Designing a nanobody against holo-[acyl-carrier-protein] synthase

A methionine stands out on a helical stretch of the target, its flexible, oily side chain set among leucines, glutamates and glutamines. The target is holo-[acyl-carrier-protein] synthase from Planctomycetia, or possibly one domain of it, and the binder is a nanobody. All structures and outcomes here are computed, so every statement about binding rests on a predicted score and not on a measurement.

Target sequence: MEIIGMGSEIIECLRIRRMIERHGEFFLLRVYTMDEIEDCQQRRQSTELFAARWAAKEAVYRSIGTPWRRGLAWTDVEIRYSSEGEPHVQLRGMAKELSERRGVQTIRLTTAFCRAYATATSLALGGGAKPSIPPSETD

Starting nanobody: QVQLQESGGGLVQPGGSLRLSCAASGSTFKIFIMGWYRQPPGKQREWVATIFKTGITRYADSVKGRFAISRDNAKNTVYLQMNDLKPEDTAVYYCNAFPRGENSWGQGTQVTVSS

Here is the predicted structure of the unmutated complex.
């Protein structure tokens, strides 16, 4: 498989805590899917897990060709963890369309956090496909 | 710190109803999300229903149409009206609040549905 894109992000967990304190459910519903909210809030380190998912969503967007911008939904990138703690990405909506346009077939993701920071790295991988039409680019 | 106390469980026949209550006390002015979880015998705890401070609700597929969550923000209390109960609804029911304290599951309230 070929690396099509890569992105990373780091965020202070305190920034996420402040957003939750200031905006509450409006922040949470804007950024996270219901499944993500329910998973994080069950856990002892809920703020750190929200921060890790935030970093992961930004890293994923960067890896598929654009940082997050107005008009893109945070909830179009959903981060799920396996029973072993391995993060997996599910794309929907515009995020899915952008990834397909770039020829992305799979996304490999890692997250990490401590009390103060959360970070994520995303690799968008493609290949094995036979593109018969050149990519469309503006420049 | 938020403290939670569940009540209203009991033994009921299939098709019956129960209403669970959960009162939150302590520093409750920042609670945005309240909800119910359950732990069936020998299984992992699972999500049942969630209610936001604004009244938005969400339900697990297994309980949609049978259970109704509500909250009284003035009393910091969440309710779960459980109708058309089935044996698979047998579990210890826990309420939850977010933000919450670390390791803050209460003792829960037992619901047993059996003929």
């Amino acid at each position: 498989m070929e690396i099509i894109g890569m992105g990373s992000e780091i965020i202070e967990c305190l920034r996420i805590r402040r957003m939750i304190e200031r905006h509450g459910e409006f922040f949470l519903l804007r950024v996270y899917t219901m499944d993500e909210i329910e998973d994080c809030q069950q856990r002892r380190q809920s703020t750190e897990l929200f921060a890790a998912r935030w970093a992961a969503k930004e890293a994923v967007y960067r890896s598929i060709g654009t940082p997050w911008r107005r008009g893109l939904a945070w909830t179009d990138v959903e981060i799920r963890y396996s029973s072993e703690g391995e993060p997996h990405v599910q794309l929907r909506g515009m995020a899915k369309e952008l990834s397909e346009r770039r020829g992305v077939q799979t996304i490999r993701l890692t997250t990490a956090f401590c009390r103060a920071y959360a970070t994520a790295t995303s690799l968008a991988l493609g290949g094995g496909a036979k593109p018969s039409i050149p990519p469309s680019e503006t420049d | 710190q938020v403290q939670l106390q569940e009540s209203g469980g009991g033994l009921v026949q299939p098709g019956g109803s129960l209403r669970l209550s959960c009162a939150a006390s302590g520093s409750t002015f920042k609670i945005f999300i309240m909800g119910w979880y359950r732990q069936p015998p020998g299984k992992q705890r699972e999500w049942v229903a969630t209610i936001f401070k604004t009244g938005i609700t969400r339900y697990a597929d297994s309980v949609k149409g049978r259970f109704a969550i509500s909250r009284d923000n003035a009393k910091n209390t969440v309710y779960l009206q459980m109708n058309d109960l089935k044996p698979e609804d047998t579990a210890v029911y826990y309420c939850n609040a977010f933000p919450r304290g670390e390791n803050s599951w209460g003792q829960g309230t037992q619901v047993t549905v059996s003929s």

Residues are numbered sequentially along each chain, without an antibody numbering scheme. Each design is made from, and compared with, the best one so far, called the parent.

1. What happens when F32I replaces an aromatic ring in the binder's CDR1 with a smaller, branched side chain? The starting design has no reliable docked position, so Phe32 has no contacts to assign. The edit is expected to enhance affinity, and this design becomes the parent. Ile32 rests against the target's Gly24, Glu25 and Leu28. Glycine leaves the target's backbone exposed, and a compact hydrocarbon may fit this spot more easily than a broad ring.

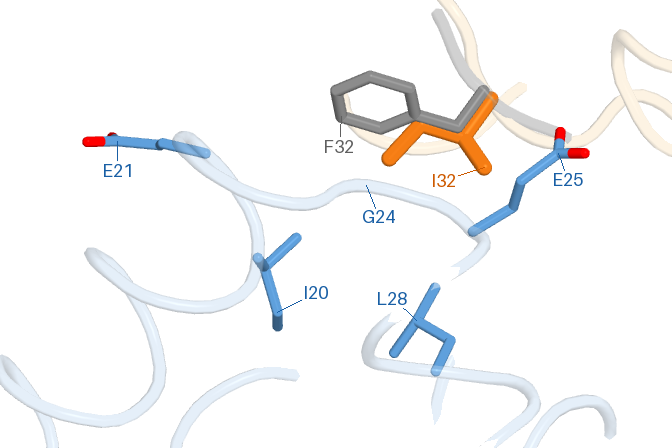
F32I is shown near the target's Gly24, Glu25 and Leu28, with the old side chain in gray, the new one in orange and target residues in blue. These views use one predicted model apiece and draw its polar contacts as dashes; the text counts only contacts that most of the models share.

2. Does it matter where a side chain branches, as in I33L next door? In the parent, Ile33 lies against the target's Gln41. The new design is superior by the score, and Leu33 is carried forward. It only grazes the target's Leu28, Ile37 and Gln41, which does little to explain the gain. Elsewhere, the binder's Trp47 comes to rest on the target's Met34, while the binder's Asn103 loses a hydrogen bond to the backbone of the target's Arg43. The benefit may come from a shift in how the whole nanobody sits.

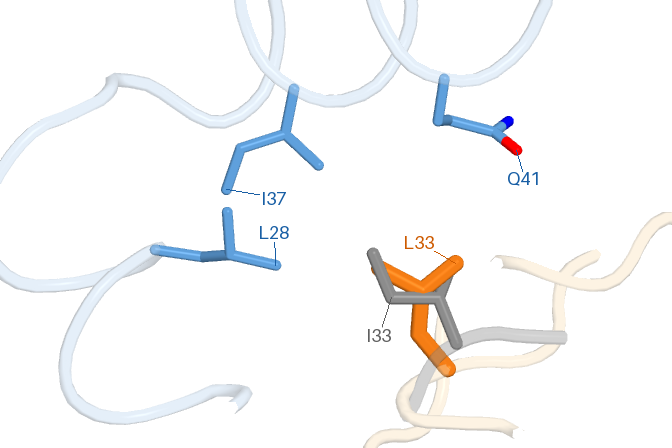
I33L is shown with the target's Leu28, Ile37 and Gln41.

3. What do two tyrosines, T50Y and F52Y, do in CDR2? The binder's Thr50 touches the target's Met34 and hydrogen-bonds to its Glu38, while Phe52 lies across the target's Glu25, Leu29 and Met34. Together the edits are expected to reduce affinity sharply, and the parent stays. The complex can no longer be modelled with confidence. A ring at position 50 could crowd the interface, and a hydroxyl at 52 could be stranded among nonpolar groups, but the pair does not reveal which edit is responsible.

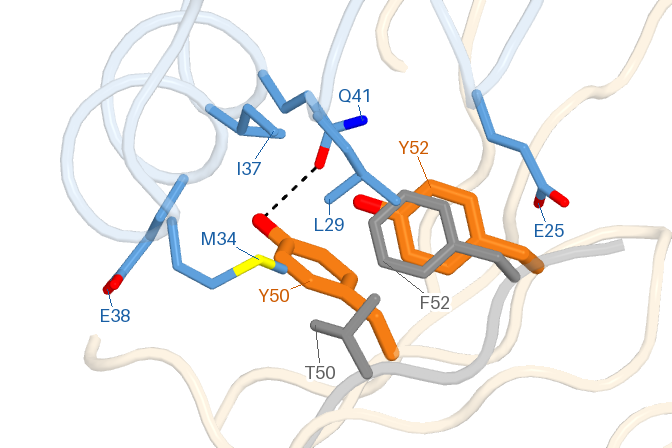
T50Y and F52Y are shown with the target's Glu25, Leu29, Met34 and Glu38.

4. How does CDR2 respond to T54S together with R58F? The binder's Thr54 leans on the target's Glu25 and hydrogen-bonds to it through both backbone and side chain, and Arg58 touches the target's Met34. The pair is expected to enhance affinity, and both edits pass into the new parent. Ser54 keeps both hydrogen bonds, while Phe58 covers the target's Leu29 as well as Met34. The binder's Asn103 gains a hydrogen bond to the backbone of the target's Gln42, and the binder's Glu102 loses a salt bridge with the target's Arg44. Wider coverage of the oily patch is a plausible reason, though neither edit can be credited alone.

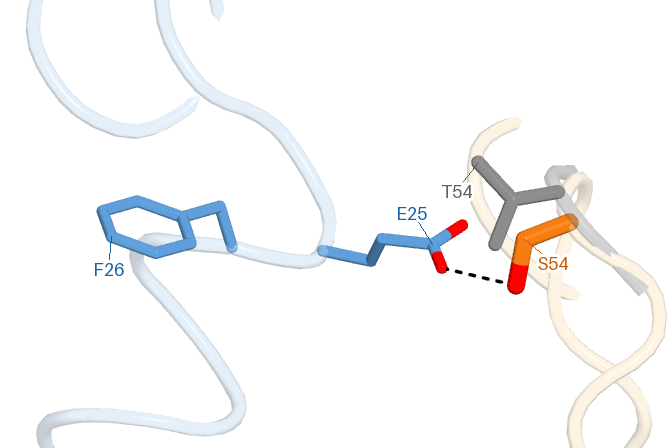
T54S is shown with the target's Glu25 and Phe26.

5. What follows from K53R in CDR2 combined with N103S in CDR3? The binder's Lys53 hydrogen-bonds to the target's Glu25 through its own backbone. Asn103 bonds to the backbone of the target's Gln42 and touches Gln42 and Arg43. The score is about level, so the parent is kept. Arg53 makes the same backbone bond, which needs no particular side chain, and Ser103 touches the target's Arg44 instead. The asparagine's contacts appear to be replaceable.

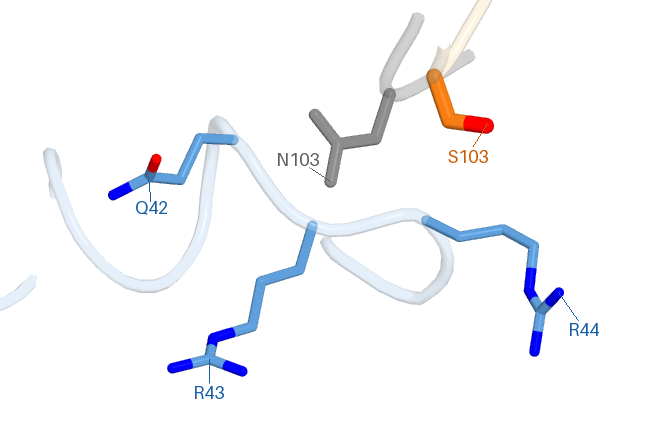
N103S is shown with the target's Gln42, Arg43 and Arg44.

6. How does a small polar amide fare in place of a ring, with F52N alone? The binder's Phe52 spans the target's Glu25, Leu29 and Met34. This design is far inferior by the score and is set aside. With Asn52, no dependable arrangement of the two proteins emerges. The likely reason is that an amide cannot cover leucine and methionine as a phenyl ring does, and is costly to shield from water. A preference for a nonpolar side chain here would also fit design 3.

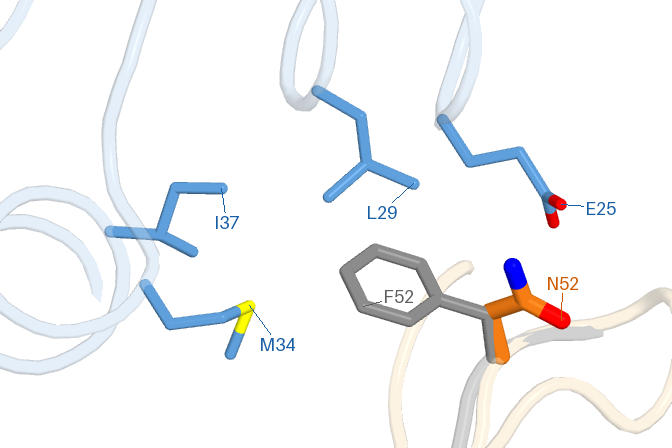
F52N, laid onto the parent's pose, is shown with the target's Glu25, Leu29, Met34 and Ile37.

7. What if CDR3 takes two serines, R100S and N103S? The binder's Arg100 has no lasting contact with the target, whereas Asn103 meets the target's Gln42 and Arg43. Predicted affinity is essentially unchanged, and the parent remains. Neither serine holds a consistent contact. Since even the loss of the hydrogen bond at 103 is tolerated, this part of the loop probably contributes little.

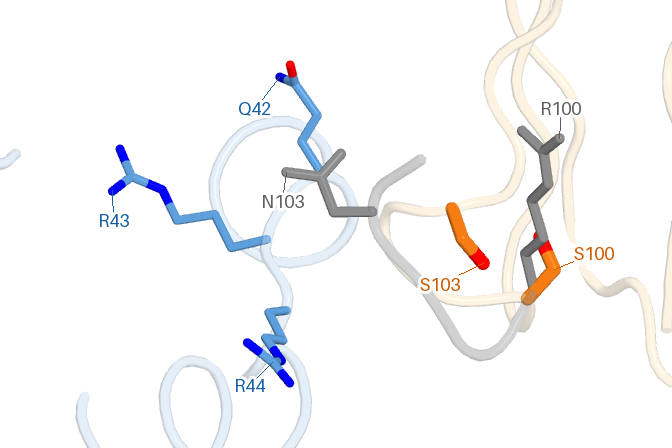
R100S and N103S are shown with the target's Gln42, Arg43 and Arg44.

8. What does R100S do by itself? It removes a positive charge from a binder position that makes no regular contact with the target. By the score, the design is on a par with the parent, and the edit is not kept. Ser100 stays clear of the target too, suggesting that there is little for either side chain to gain or lose.

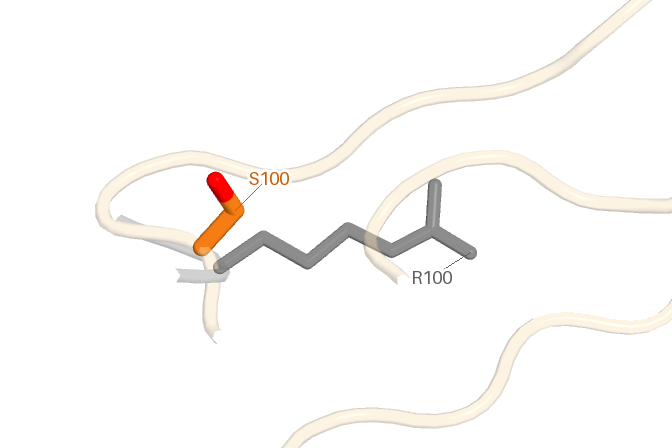
R100S is shown with no target residue close enough to draw.

9. And what of K53R on its own? The binder's Lys53 reaches the target's Glu25 through a backbone hydrogen bond. The swap is expected to leave affinity much as it was, so the lysine stays. Arg53 repeats that bond and adds no other contact. Arginine often pairs well with glutamate, but here the useful part of the residue seems to be its main chain.

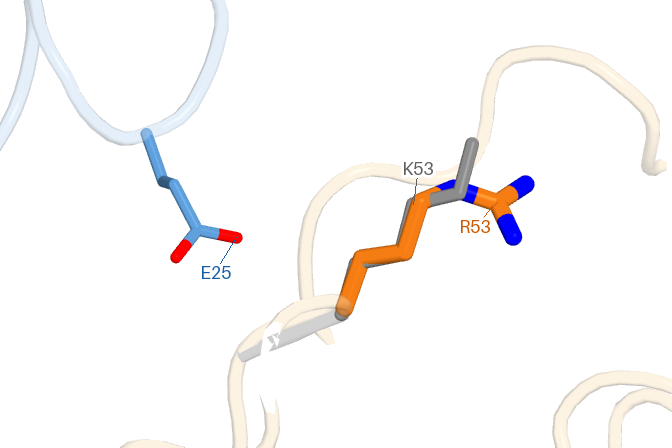
K53R is shown with the target's Glu25.

10. How does N103S behave without a second edit? The binder's Asn103 lies against the target's Gln42 and Arg43 and bonds to the backbone of Gln42. The result is roughly a tie by the score, leaving the parent in place. This time Ser103 keeps the hydrogen bond but gives up the other contacts. Serine has now behaved differently in each design that carries it, with similar outcomes, which points to a loose edge of the interface.

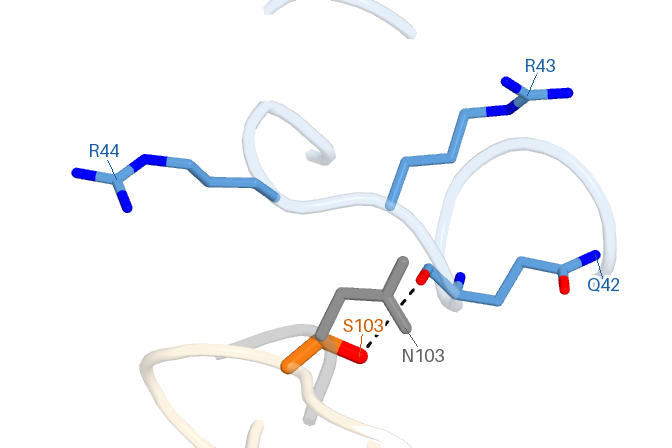
N103S is shown with the target's Gln42, Arg43 and Arg44.

11. What comes of pairing K53R with R100S? In the parent, Lys53 has its backbone bond to the target's Glu25, and Arg100 has no settled partner. No real change in affinity is expected, and neither edit is adopted. Arg53 keeps the bond, Ser100 remains unengaged, and the binder's Asn103 loses its hydrogen bond to the target's Gln42. That bond again looks dispensable.

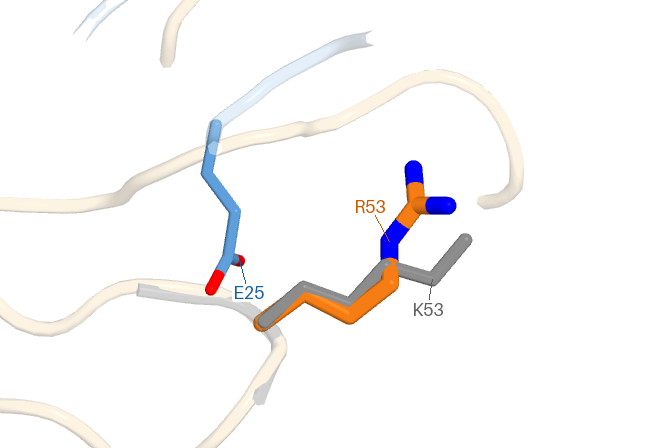
K53R is shown with the target's Glu25.

12. What is the effect of making CDR2 more hydrophobic with T57I? The binder's Thr57 has no persistent contact with the target, although its neighbor Phe58 does. The design scores about the same as the parent, which is retained. Ile57 finds no partner either. Neighboring side chains in an extended chain tend to point in opposite directions, so this one may simply face away.

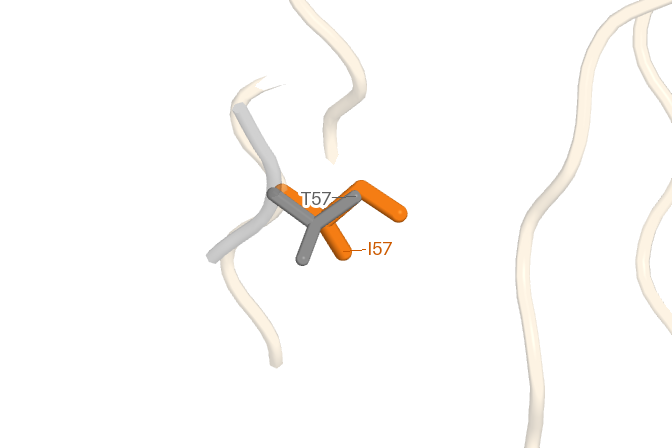
T57I is shown with no target residue near enough to appear.

13. How does one hydrophobic side chain compare with another in F58I? The binder's Phe58 covers the target's Leu29 and Met34. A large reduction in affinity is expected, and the phenylalanine stays. Ile58 reaches only Met34. Elsewhere, the binder's Tyr37 no longer rests on the target's Gln42, and the binder's Phe98 picks up the target's Leu28. Losing Leu29 is unlikely to be the whole explanation, since Arg58 also touched only Met34 in an earlier parent. Isoleucine's bulk close to the backbone may disturb how the binder sits.

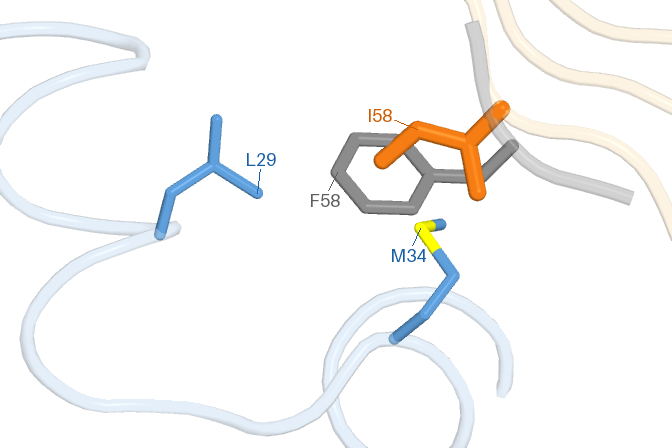
F58I is shown with the target's Leu29 and Met34.

14. What happens when F98N puts a polar group in place of a ring in CDR3? The binder's Phe98 lies against the target's Gln41 and Phe50. The design is inferior by the score, and the parent holds. Asn98 touches and hydrogen-bonds to Gln41 but misses Phe50, and the binder's Tyr37 loses its own bond to Gln41. The binder's Ile32 and Leu33 gain contacts with the target's Ile20 and Gln41, respectively, and the backbone of its Gly101 bonds to the target's Thr47. These additions apparently do not make up for the lost aromatic contact and tyrosine bond.

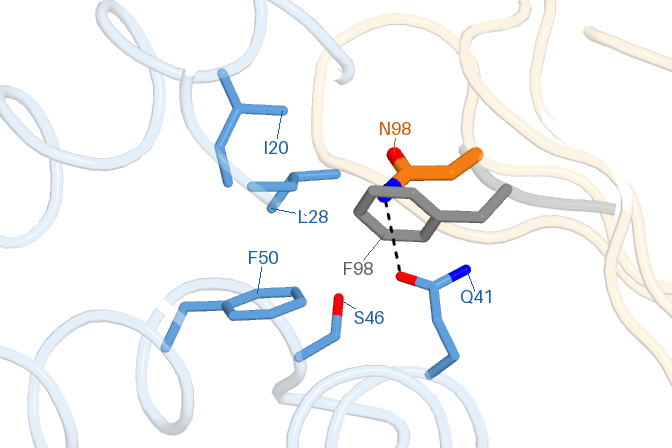
F98N is shown with the target's Gln41, Ser46 and Phe50.

15. What if a ring is added in CDR1 and removed from CDR2, with L33F and F58G? The binder's Leu33 brushes the target's Leu28, Ile37, Glu38 and Gln41, and Phe58 covers the target's Leu29 and Met34. Affinity is expected to stay about the same, so the parent is kept. Phe33 sits firmly against Leu28, Ile37 and Gln41, while Gly58 only skims Met34. The binder's Ile56 moves onto Leu29, and its Asn103 loses the bond to the target's Gln42. The new nonpolar contacts may offset the missing ring, and glycine may avoid the crowding suspected for isoleucine, but neither edit is tested alone.

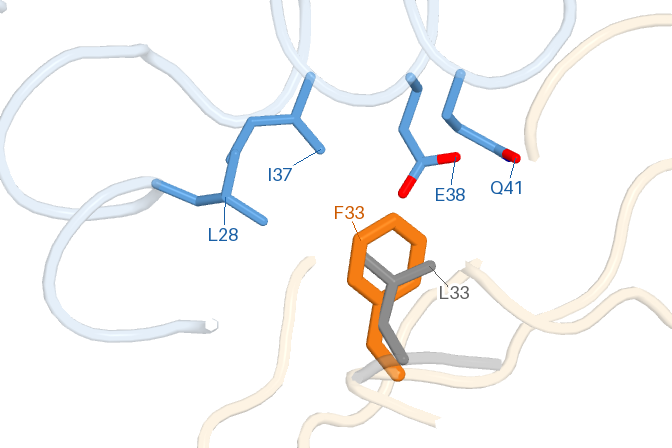
L33F is shown with the target's Leu28, Ile37, Glu38 and Gln41.

The best overall is design 4, which carries F32I, I33L, T54S and R58F. It is far superior to the start by the score, and its interface is predicted with confidence.

Final nanobody: QVQLQESGGGLVQPGGSLRLSCAASGSTFKIILMGWYRQPPGKQREWVATIFKSGITFYADSVKGRFAISRDNAKNTVYLQMNDLKPEDTAVYYCNAFPRGENSWGQGTQVTVSS

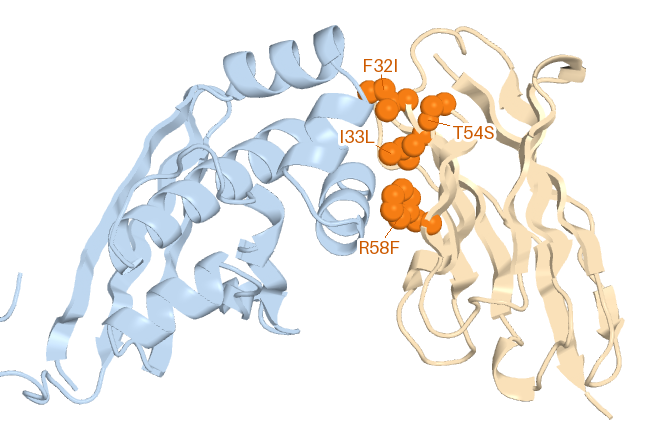
The whole final complex is shown with the target in pale blue, the binder in pale orange and the side chains that differ from the start as orange spheres.

For this target, the predictions favor nonpolar cover over its Leu29 and Met34. The binder's Phe52 and Phe58 reach both, and Trp47 and Thr50 add to the contact with Met34. The ring at 52 looks especially important, while the one at 58 can be spared in a design that also has Phe33. The predictions also favor a compact isoleucine at binder position 32 against the target's Gly24 and Glu25, leucine over isoleucine at 33, and an aromatic ring at 98 against the target's Gln41 and Phe50.

Around these contacts, the modelled interface supplies hydrogen bonds to the target's polar residues. Glu25 is met by the backbone of binder residues 53 and 54 and the hydroxyl of Ser54, Glu38 by the binder's Tyr37 and Thr50, and Gln41 by the binder's Tyr37 and Asn96. The side chains tried at binder positions 53, 57, 100 and 103 make little difference. The predictions weigh against asparagine at 52 or 98, isoleucine at 58, and tyrosines at 50 and 52 together.